Student: The target is a cupin-superfamily mannose-6-phosphate isomerase from a Chloroflexota bacterium.

Target sequence: MVTEQAVEQMPFSMKTPLLSAGNSFKHLADTSDLWMHVKVYAEGGENALHAHTTEDHAFVVLEGQATFYAGDGSTTVVGKNEGMMIPKGALYNFQSSGEGNLVMLRVGTGTEGNPYKKIGKDDRIGPDGNALPGHDPANKTGAIPGVPVPGKFFAADAPD

Starting minibinder sequence: DVLHIDPDLGYVYAPARIYDPDDPDDSIYLAVYDINDLDGDPVYLGIGAENIDDYIRRYLRRR

Modelled complex:
């Protein structure tokens, strides 16, 4: 018969604190193939231009506005209810460019965005094609420390 | 790894190694738990290249 390990649906809530500075993420759900988290930016963006060599990542803007930068120097403004697909190998980074917090759903293949199932180091490369791990100071050029605003939430009416 | 508790805000903080759990220099996130919901998923705050103790003093416990 079916064991206790039967595959089940995974409901999740996107409720998460808003910020007065920096950025955050909160894990939502995952499988062996996919992960989901909600990202919040009070300002800026924390990553240099980079690509994921083995993973596709997708972004959906839920609040605010993001400007995405491509390897050729072009930009794309992505606002509420719009999205950006970053296929494996595509150079990108982004900045919050609207008023208030930027809030995005981020979904990806593999494990890079899954804080519970990382098996090894991330697969990021920089524009020169060399390894550029996410925690490398050369990648985190725009990082600003995150500061939650007590009592202020994205999706404040959602369950915790 | 050092836990830090802020009873006034009701948070528990722990360093998080998101990119390489075996690399002590991968401490660029701080996991923030609600003290009343320690079983829940934390919010991961970016802290840049700051030392975690200095970050907590400067940005979260400004007393």
């Amino acid at each position: 018969m079916v064991t206790e390990q039967a595959v089940e649906q995974m409901p999740f809530s996107m409720k998460t604190p808003l910020l007065s500075a920096g950025n955050s993420f909160k894990h939502l759900a995952d499988t062996s193939d996919l992960w989901m988290h909600v990202k919040v930016y009070a300002e800026g963006g924390e990553n240099a231009l980079h690509a994921h060599t083995t993973e596709d990542h997708a972004f959906v803007v839920l609040e605010g506005q993001a400007t995405f930068y491509a390897g050729d120097g072009s930009t794309t403004v992505v606002g509420k209810n719009e999205g950006m697909m970053i296929p494996k190998g595509a150079l990108y980074n982004f900045q919050s460019s609207g008023e208030g917090n930027l809030v995005m759903l981020r979904v990806g293949t593999g494990t890079e965005g899954n804080p519970y199932k990382k098996i090894g180091k991330d697969d990021r490369i920089g524009p020169d094609g060399n390894a550029l791990p996410g925690h490398d100071p050369a990648n985190k050029t725009g990082a600003i420390p995150g500061v939650p605003v007590p009592g202020k939430f994205f999706a404040a009416d959602a369950p915790d | 790894d050092v836990l830090h508790i802020d009873p006034d805000l009701g948070y528990v903080y722990a360093p998080a190694r998101i990119y390489d759990p075996d690399d002590p220099d991968d401490s660029i996130y701080l996991a923030v738990y609600d003290i009343n919901d320690l079983d829940g998923d934390p919010v991961y705050l970016g802290i840049g290249a700051e030392n975690i103790d200095d970050y907590i003093r400067r940005y979260l416990r400004r007393r």

Tutor: All structures and binding outcomes here are computed, not measured.

Student: The first round gives the binder leucine in place of Tyr19, lysine in place of Tyr29, and arginines in place of Glu50 and Tyr55. The old residues touch, respectively, target His135, Phe25, Pro145 (faintly), and Pro145 with Gly146. Good idea or bad idea?

Tutor: Bad idea; predicted binding drops sharply, and no reliable pose emerges. Removing three contacting rings probably costs too much packing, though the substitutions can't be judged separately.

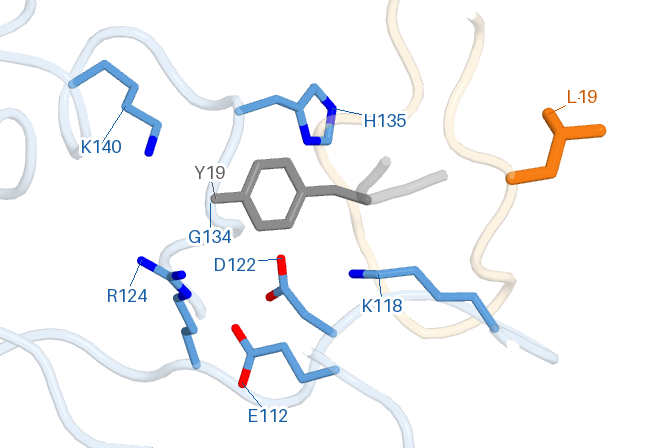
Overlay of leucine in place of Tyr19 near target His135, with the old side chain gray, the new one orange and target residues blue. Dashes in these pictures mark polar contacts in a single prediction; the text counts only contacts that most of the models share.

Student: Judge serine in place of Tyr19, glutamate in place of Asp41 and asparagine in place of Tyr44. Tyr19 meets target His135, Asp41 hydrogen-bonds to target Tyr116, and Tyr44 lies against target Phe25 and Pro115. Does binding drop?

Tutor: No, it holds steady in the prediction, so we keep the starting design. The binder shifts, Ser19 hydrogen-bonds to the target's Pro115 backbone, and Asn44 retains the backbone pairing with target Phe25. New contacts may offset lost ones.

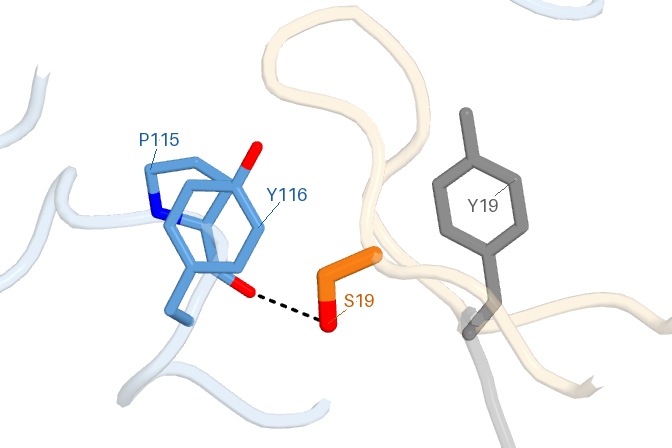
Overlay of serine in place of Tyr19, beside target Pro115 and Tyr116.

Student: Next are glutamate in place of Leu9, serine in place of Tyr19, asparagine in place of Gly46 and methionine in place of Glu50. Leu9 touches target Pro150, Gly46 pairs with the backbones of target Asn23 and Gly146, and the other two sit as before. Does recognition improve?

Tutor: Yes, predicted recognition improves, and all four carry forward. Asn46 keeps the backbone pairing and adds a hydrogen bond to target Asn23, while Met50 settles against target Pro145. Glu9 still touches target Pro150, and Ser19 has no lasting contact. An amide partner for an amide and a nonpolar chain for a proline plausibly help, but neither is tested alone.

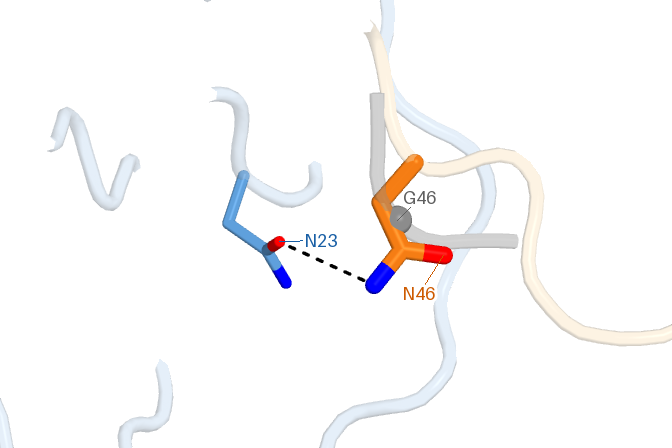
Asparagine in place of Gly46, beside target Asn23.

Student: Take leucines in place of Asp26 and Tyr29, and glutamine in place of Pro42. Asp26 grazes target Gly134, His135 and Lys140, Tyr29 rests on target Phe25, and Pro42 brushes target Lys26. Can this out-bind the best design so far?

Tutor: No, it is predicted to fall short. Leu26 packs against target His135, Pro137 and Lys140, and Leu29 still reaches target Phe25, so the contacts don't explain the loss.

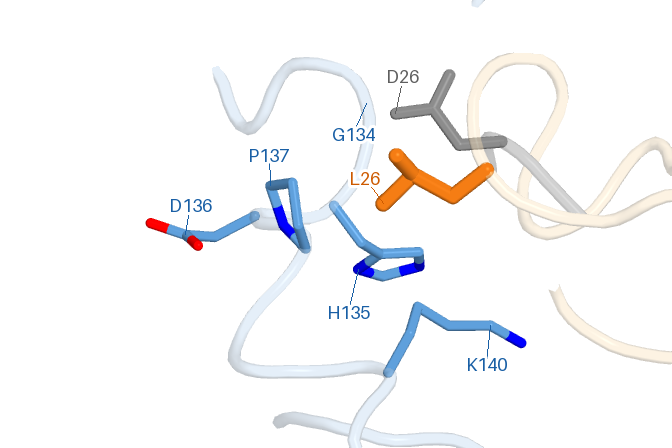
Leucine in place of Asp26, near target His135, Pro137 and Lys140.

Student: Say we put alanine in place of Tyr55, a helix residue that lies against target Pro145 and hydrogen-bonds to the target's Gly146 backbone. Gain, loss or no real change?

Tutor: A large predicted loss, with no dependable pose. Aromatic rings stack well on proline, and alanine offers neither a ring nor a hydroxyl. This lone substitution suggests Tyr55 is an anchor.

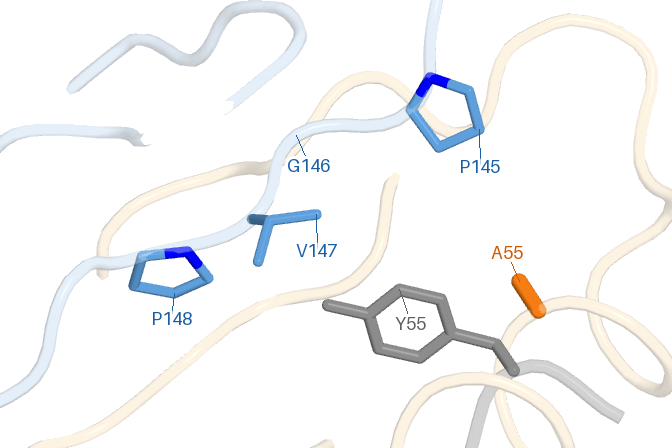
Alanine in place of Tyr55, near target Pro145 and Gly146.

Student: What about phenylalanine in place of Tyr11, a strand residue now touching target Pro17 and Pro148? Good idea or bad?

Tutor: Good idea; predicted affinity rises, and Phe11 stays. The pose shifts, and the ring contacts both prolines plus target Phe153. That nonpolar patch likely prefers a ring without a hydroxyl, which is costly to take away from water.

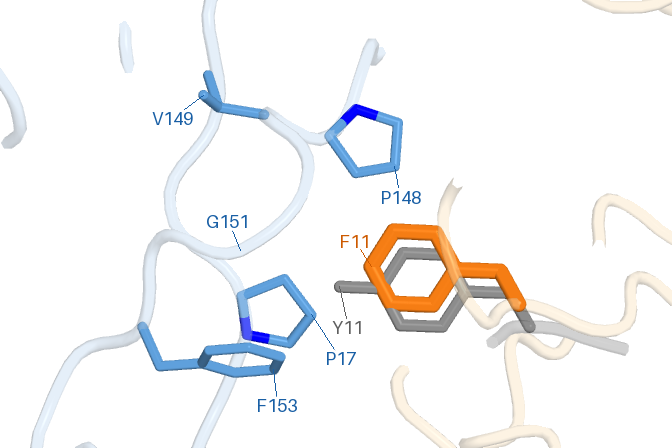
Phenylalanine in place of Tyr11, among target Pro17, Pro148 and Phe153.

Student: Judge aspartate in place of Ser19, whose backbone now hydrogen-bonds with that of target Pro115. Does binding drop?

Tutor: No, modelled binding holds steady, and Ser19 remains. Asp19 touches target Lys118 instead, without a salt bridge, perhaps trading one modest loop contact for another.

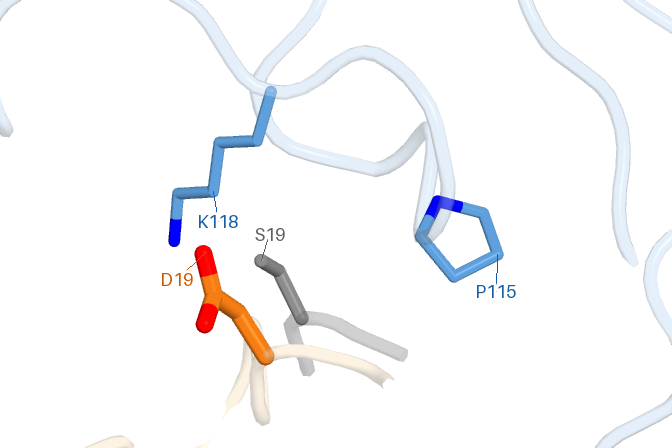
Aspartate in place of Ser19, near target Pro115 and Lys118.

Student: Consider aspartates in place of Arg17 and Ser27, neither in steady contact, and asparagine in place of Tyr44, which pairs with target Phe25 and hydrogen-bonds to target Tyr116. Is recognition better?

Tutor: No, predicted recognition is far worse. The binder shifts, and Asn44 only skims target Ser24 and Phe25, losing the backbone pairing. Asn44 kept that pairing in the second round, so its effect seems to depend on the surrounding sequence.

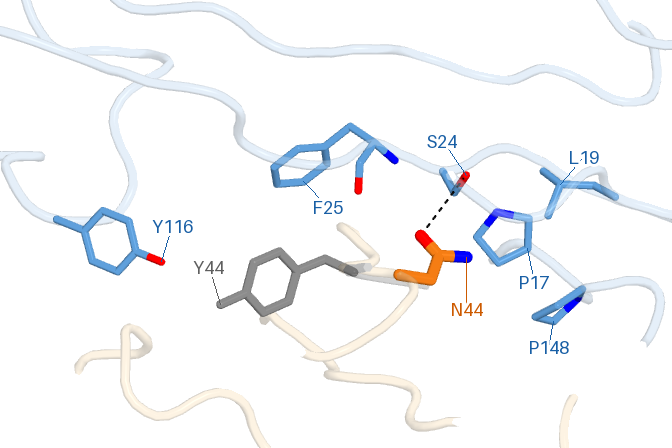
Asparagine in place of Tyr44, near target Ser24, Phe25 and Tyr116.

Student: Now glutamate in place of Asp23, alanine in place of Asp37, aspartate in place of Pro42 and valine in place of Ile47. Asp37 sits against target Asp160, while the others only brush target Asp122, Lys26, and Pro145 with Gly146, respectively. Can this beat the best design so far?

Tutor: No, it falls far short in the prediction, with no credible pose. Such marginal contacts don't account for that; the binder's own shape may be disturbed.

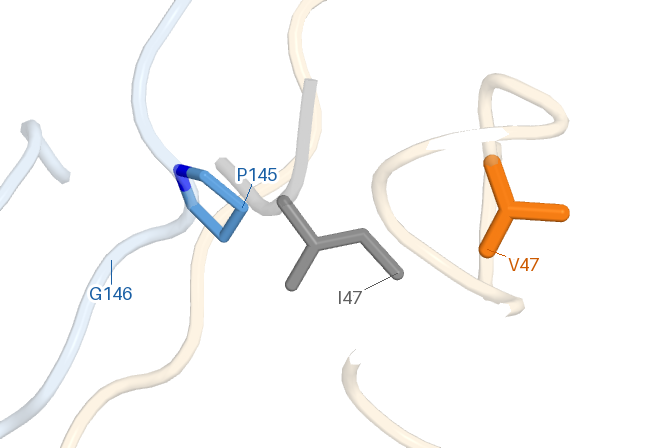
Overlay of valine in place of Ile47, near target Pro145 and Gly146.

Student: Suppose we use asparagine in place of Asp26, valine in place of Tyr29, phenylalanine in place of Asp41 and methionine in place of Tyr55. These touch target His135, Phe25, Lys26 (lightly), and Pro145 with Gly146. Gain, loss or no real change?

Tutor: A large predicted loss, and again no trustworthy pose. Losing Tyr55 may be enough, given the alanine result, since methionine also lacks its ring and hydroxyl.

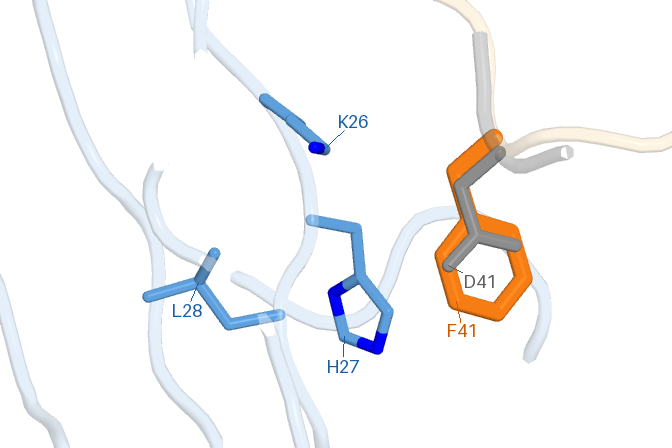
Phenylalanine in place of Asp41, near target Lys26, His27 and Leu28.

Student: Serine in place of Ile47, the strand residue that grazes target Pro145 and Gly146: good idea or bad?

Tutor: Bad idea; predicted binding falls steeply. Ser47 still grazes target Pro145, but the binder shifts, separating Phe11 from target Phe153 and Ile18 from target Tyr116. Isoleucine probably supports the binder's structure in a way that a small polar side chain cannot.

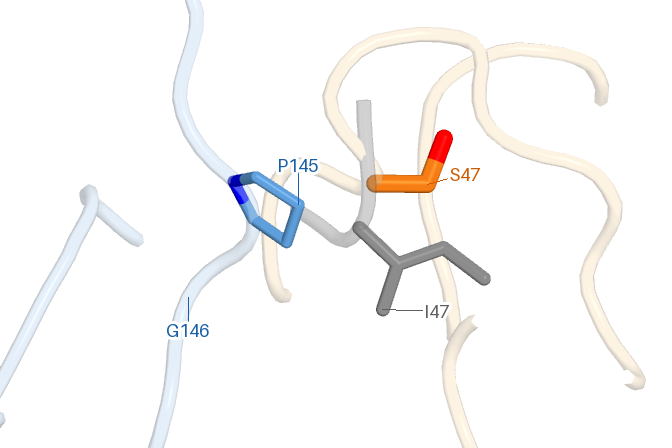
Serine in place of Ile47, near target Pro145 and Gly146.

Student: Judge glycine in place of Asp23, aspartate in place of Ser27 and histidine in place of Tyr29. Asp23 brushes target Asp122, Ser27 has no steady partner, and Tyr29 rests on target Phe25. Does binding drop?

Tutor: No, predicted binding climbs, and all three carry forward. His29 keeps the contact with target Phe25, while Gly23 and Asp27 make only slight contacts. Nearby, binder Asp20 gains a salt bridge to target Lys39, and binder Pro21 meets target Pro115. Glycine's flexibility or the removal of an acid near target Asp122 may let the loop settle, but the credit belongs to the group.

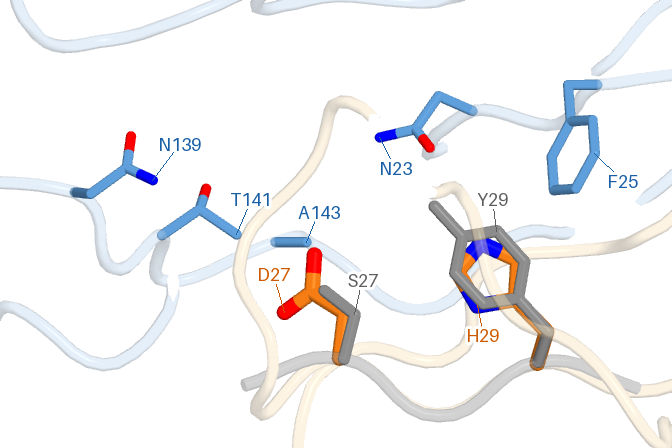
Histidine in place of Tyr29 and aspartate in place of Ser27, near target Phe25, Thr141 and Ala143.

Student: Next come asparagine in place of Asp20, glutamine in place of Asp22, tyrosine in place of Pro24 and valine in place of Tyr44. The aspartates form salt bridges with target Lys39 and Arg106, Pro24 lies against target Asn139 through Thr141, and Tyr44 meets target Phe25 and Tyr116. Does recognition improve?

Tutor: No, predicted recognition worsens. Both salt bridges vanish, and the pose shifts, bringing Gln22 to target Lys121 and Tyr24 to target Lys118. Val44 keeps its backbone pairing but loses the hydrogen bond to target Tyr116. Neutral amides likely hold the target's basic residues less well than acids do.

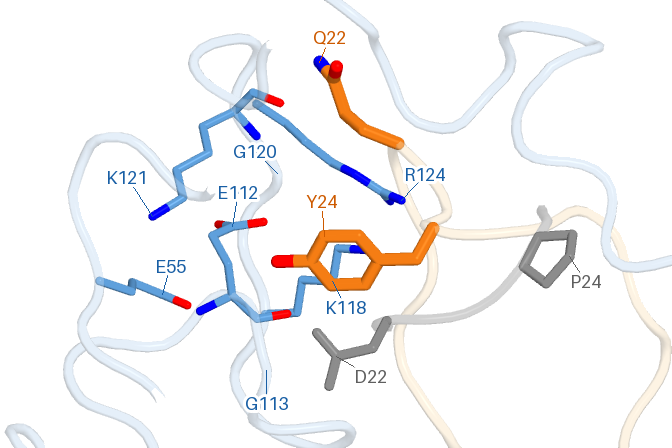
Overlay of glutamine in place of Asp22 and tyrosine in place of Pro24, near target Lys118, Lys121 and Arg124.

Student: Take isoleucine in place of Phe11, tryptophan in place of Asp26 and phenylalanine in place of His29. Phe11 contacts target Pro17, Pro148 and Phe153, Asp26 grazes target Lys140, and His29 touches target Phe25. Can this out-bind the best design so far?

Tutor: No, it is predicted to fall short. Trp26 reaches target His135 and Pro137, and Phe29 stays on target Phe25, but Ile11 loses hold of its patch, perhaps lacking the ring's reach. Binder Asp20 also loses its salt bridge.

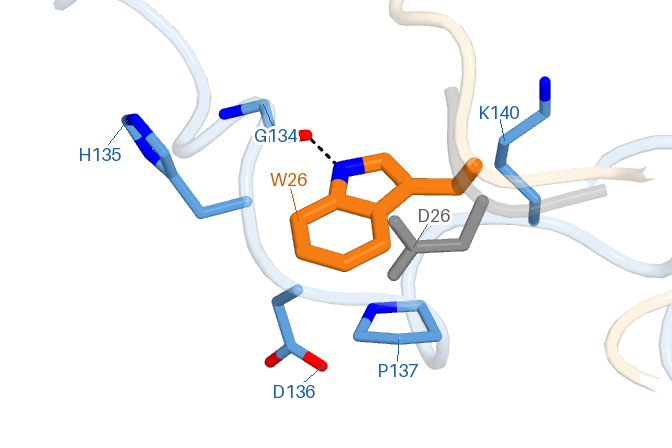
Tryptophan in place of Asp26, near target His135, Pro137 and Lys140.

Student: Say we introduce leucine in place of Pro21, valine in place of Asp25, glutamate in place of Pro42 and methionine in place of Tyr59. Pro21 touches target His37, Gly113 and Pro115, and Asp25 meets target Gly134 and His135. Pro42 brushes target Lys26, and Tyr59 covers target Pro145 and Val147. Gain, loss or no real change?

Tutor: A predicted loss. Leu21 only skims target Lys118, Val25 loses steady contact, Met59 keeps just a light touch, and binder Asp20's salt bridge breaks. Both the loop's fit and the helix's packing probably suffer.

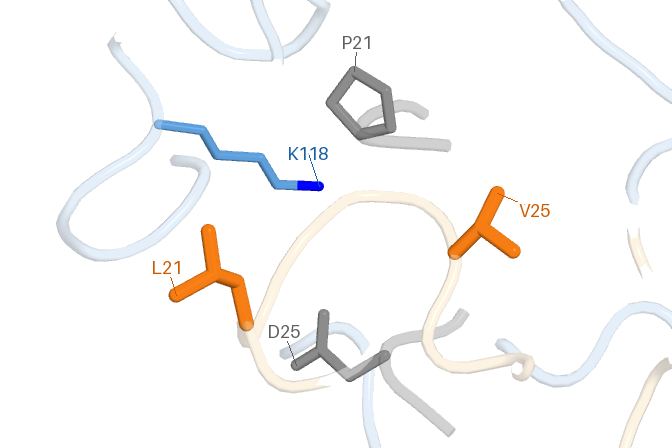
Overlay of leucine in place of Pro21 and valine in place of Asp25, with target Lys118.

Student: How about glutamate in place of Ile18, isoleucine in place of Asp25 and histidine in place of Tyr44? Ile18 nestles against target Phe25, Pro115 and Tyr116, and the other two sit as described. Good idea or bad?

Tutor: Bad idea; predicted binding drops. Glu18 gains a hydrogen bond to target His27 but leaves target Pro115 and Tyr116. Ile25 loses the backbone bond to target Gly134, and His44 loses the bond to target Tyr116. A charged side chain may suit Ile18's nonpolar surroundings poorly, though it isn't tested alone.

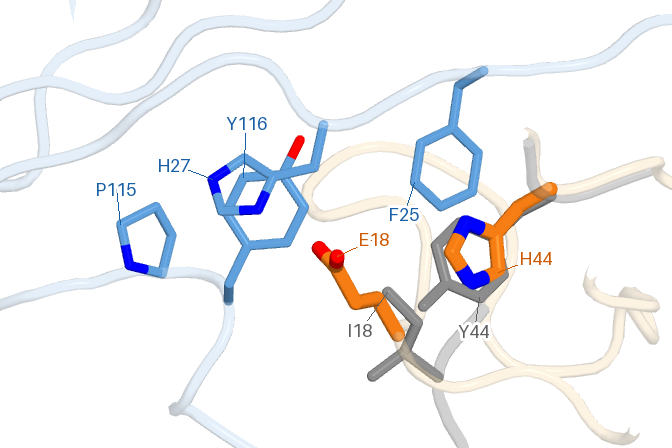
Glutamate in place of Ile18 and histidine in place of Tyr44, near target Phe25, His27, Pro115 and Tyr116.

Student: Which design is best overall?

Tutor: The one from round twelve, predicted to bind far better than the start. It carries Glu9, Phe11, Ser19, Gly23, Asp27, His29, Asn46 and Met50.

Final sequence: DVLHIDPDEGFVYAPARISDPDGPDDDIHLAVYDINDLDGDPVYLNIGAMNIDDYIRRYLRRR

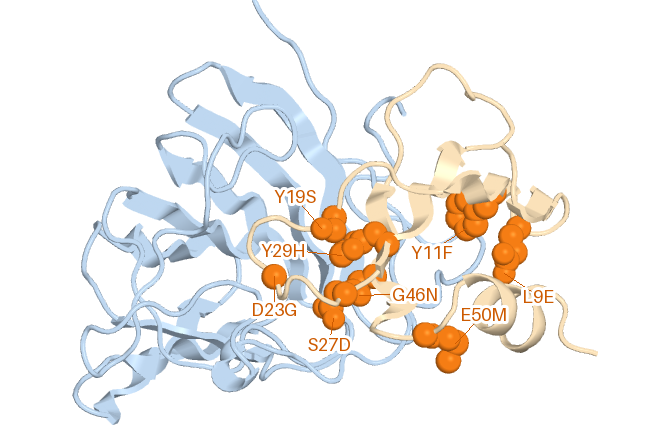
The final complex, with the target pale blue, the binder pale orange and side chains that differ from the start as orange spheres.

Student: What does this target want from a binder?

Tutor: The predictions favor a strand whose backbone pairs with target Phe25, Asn23 and Gly146, through binder Tyr44 and Asn46. They also favor aromatic rings on the target's prolines: Tyr55 and Tyr59 on Pro145, and Phe11 on Pro17 and Pro148. Single substitutions give the clearest support to binder Tyr55, Phe11 and Ile47.

Grouped substitutions suggest keeping binder Ile18 and His29 around target Phe25, acids at binder positions 20 and 22 for target Lys39 and Arg106, and Pro21, Pro24 and Asp25 in that loop. Binder position 19 tolerates serine or aspartate.

The predictions argue against replacing Tyr55, putting a small polar residue at position 47 or, less firmly, neutralizing those acids. Extra packing alone is a poor guide, since both variants with a bulky nonpolar residue at binder position 26 gain contacts there yet are predicted to bind worse.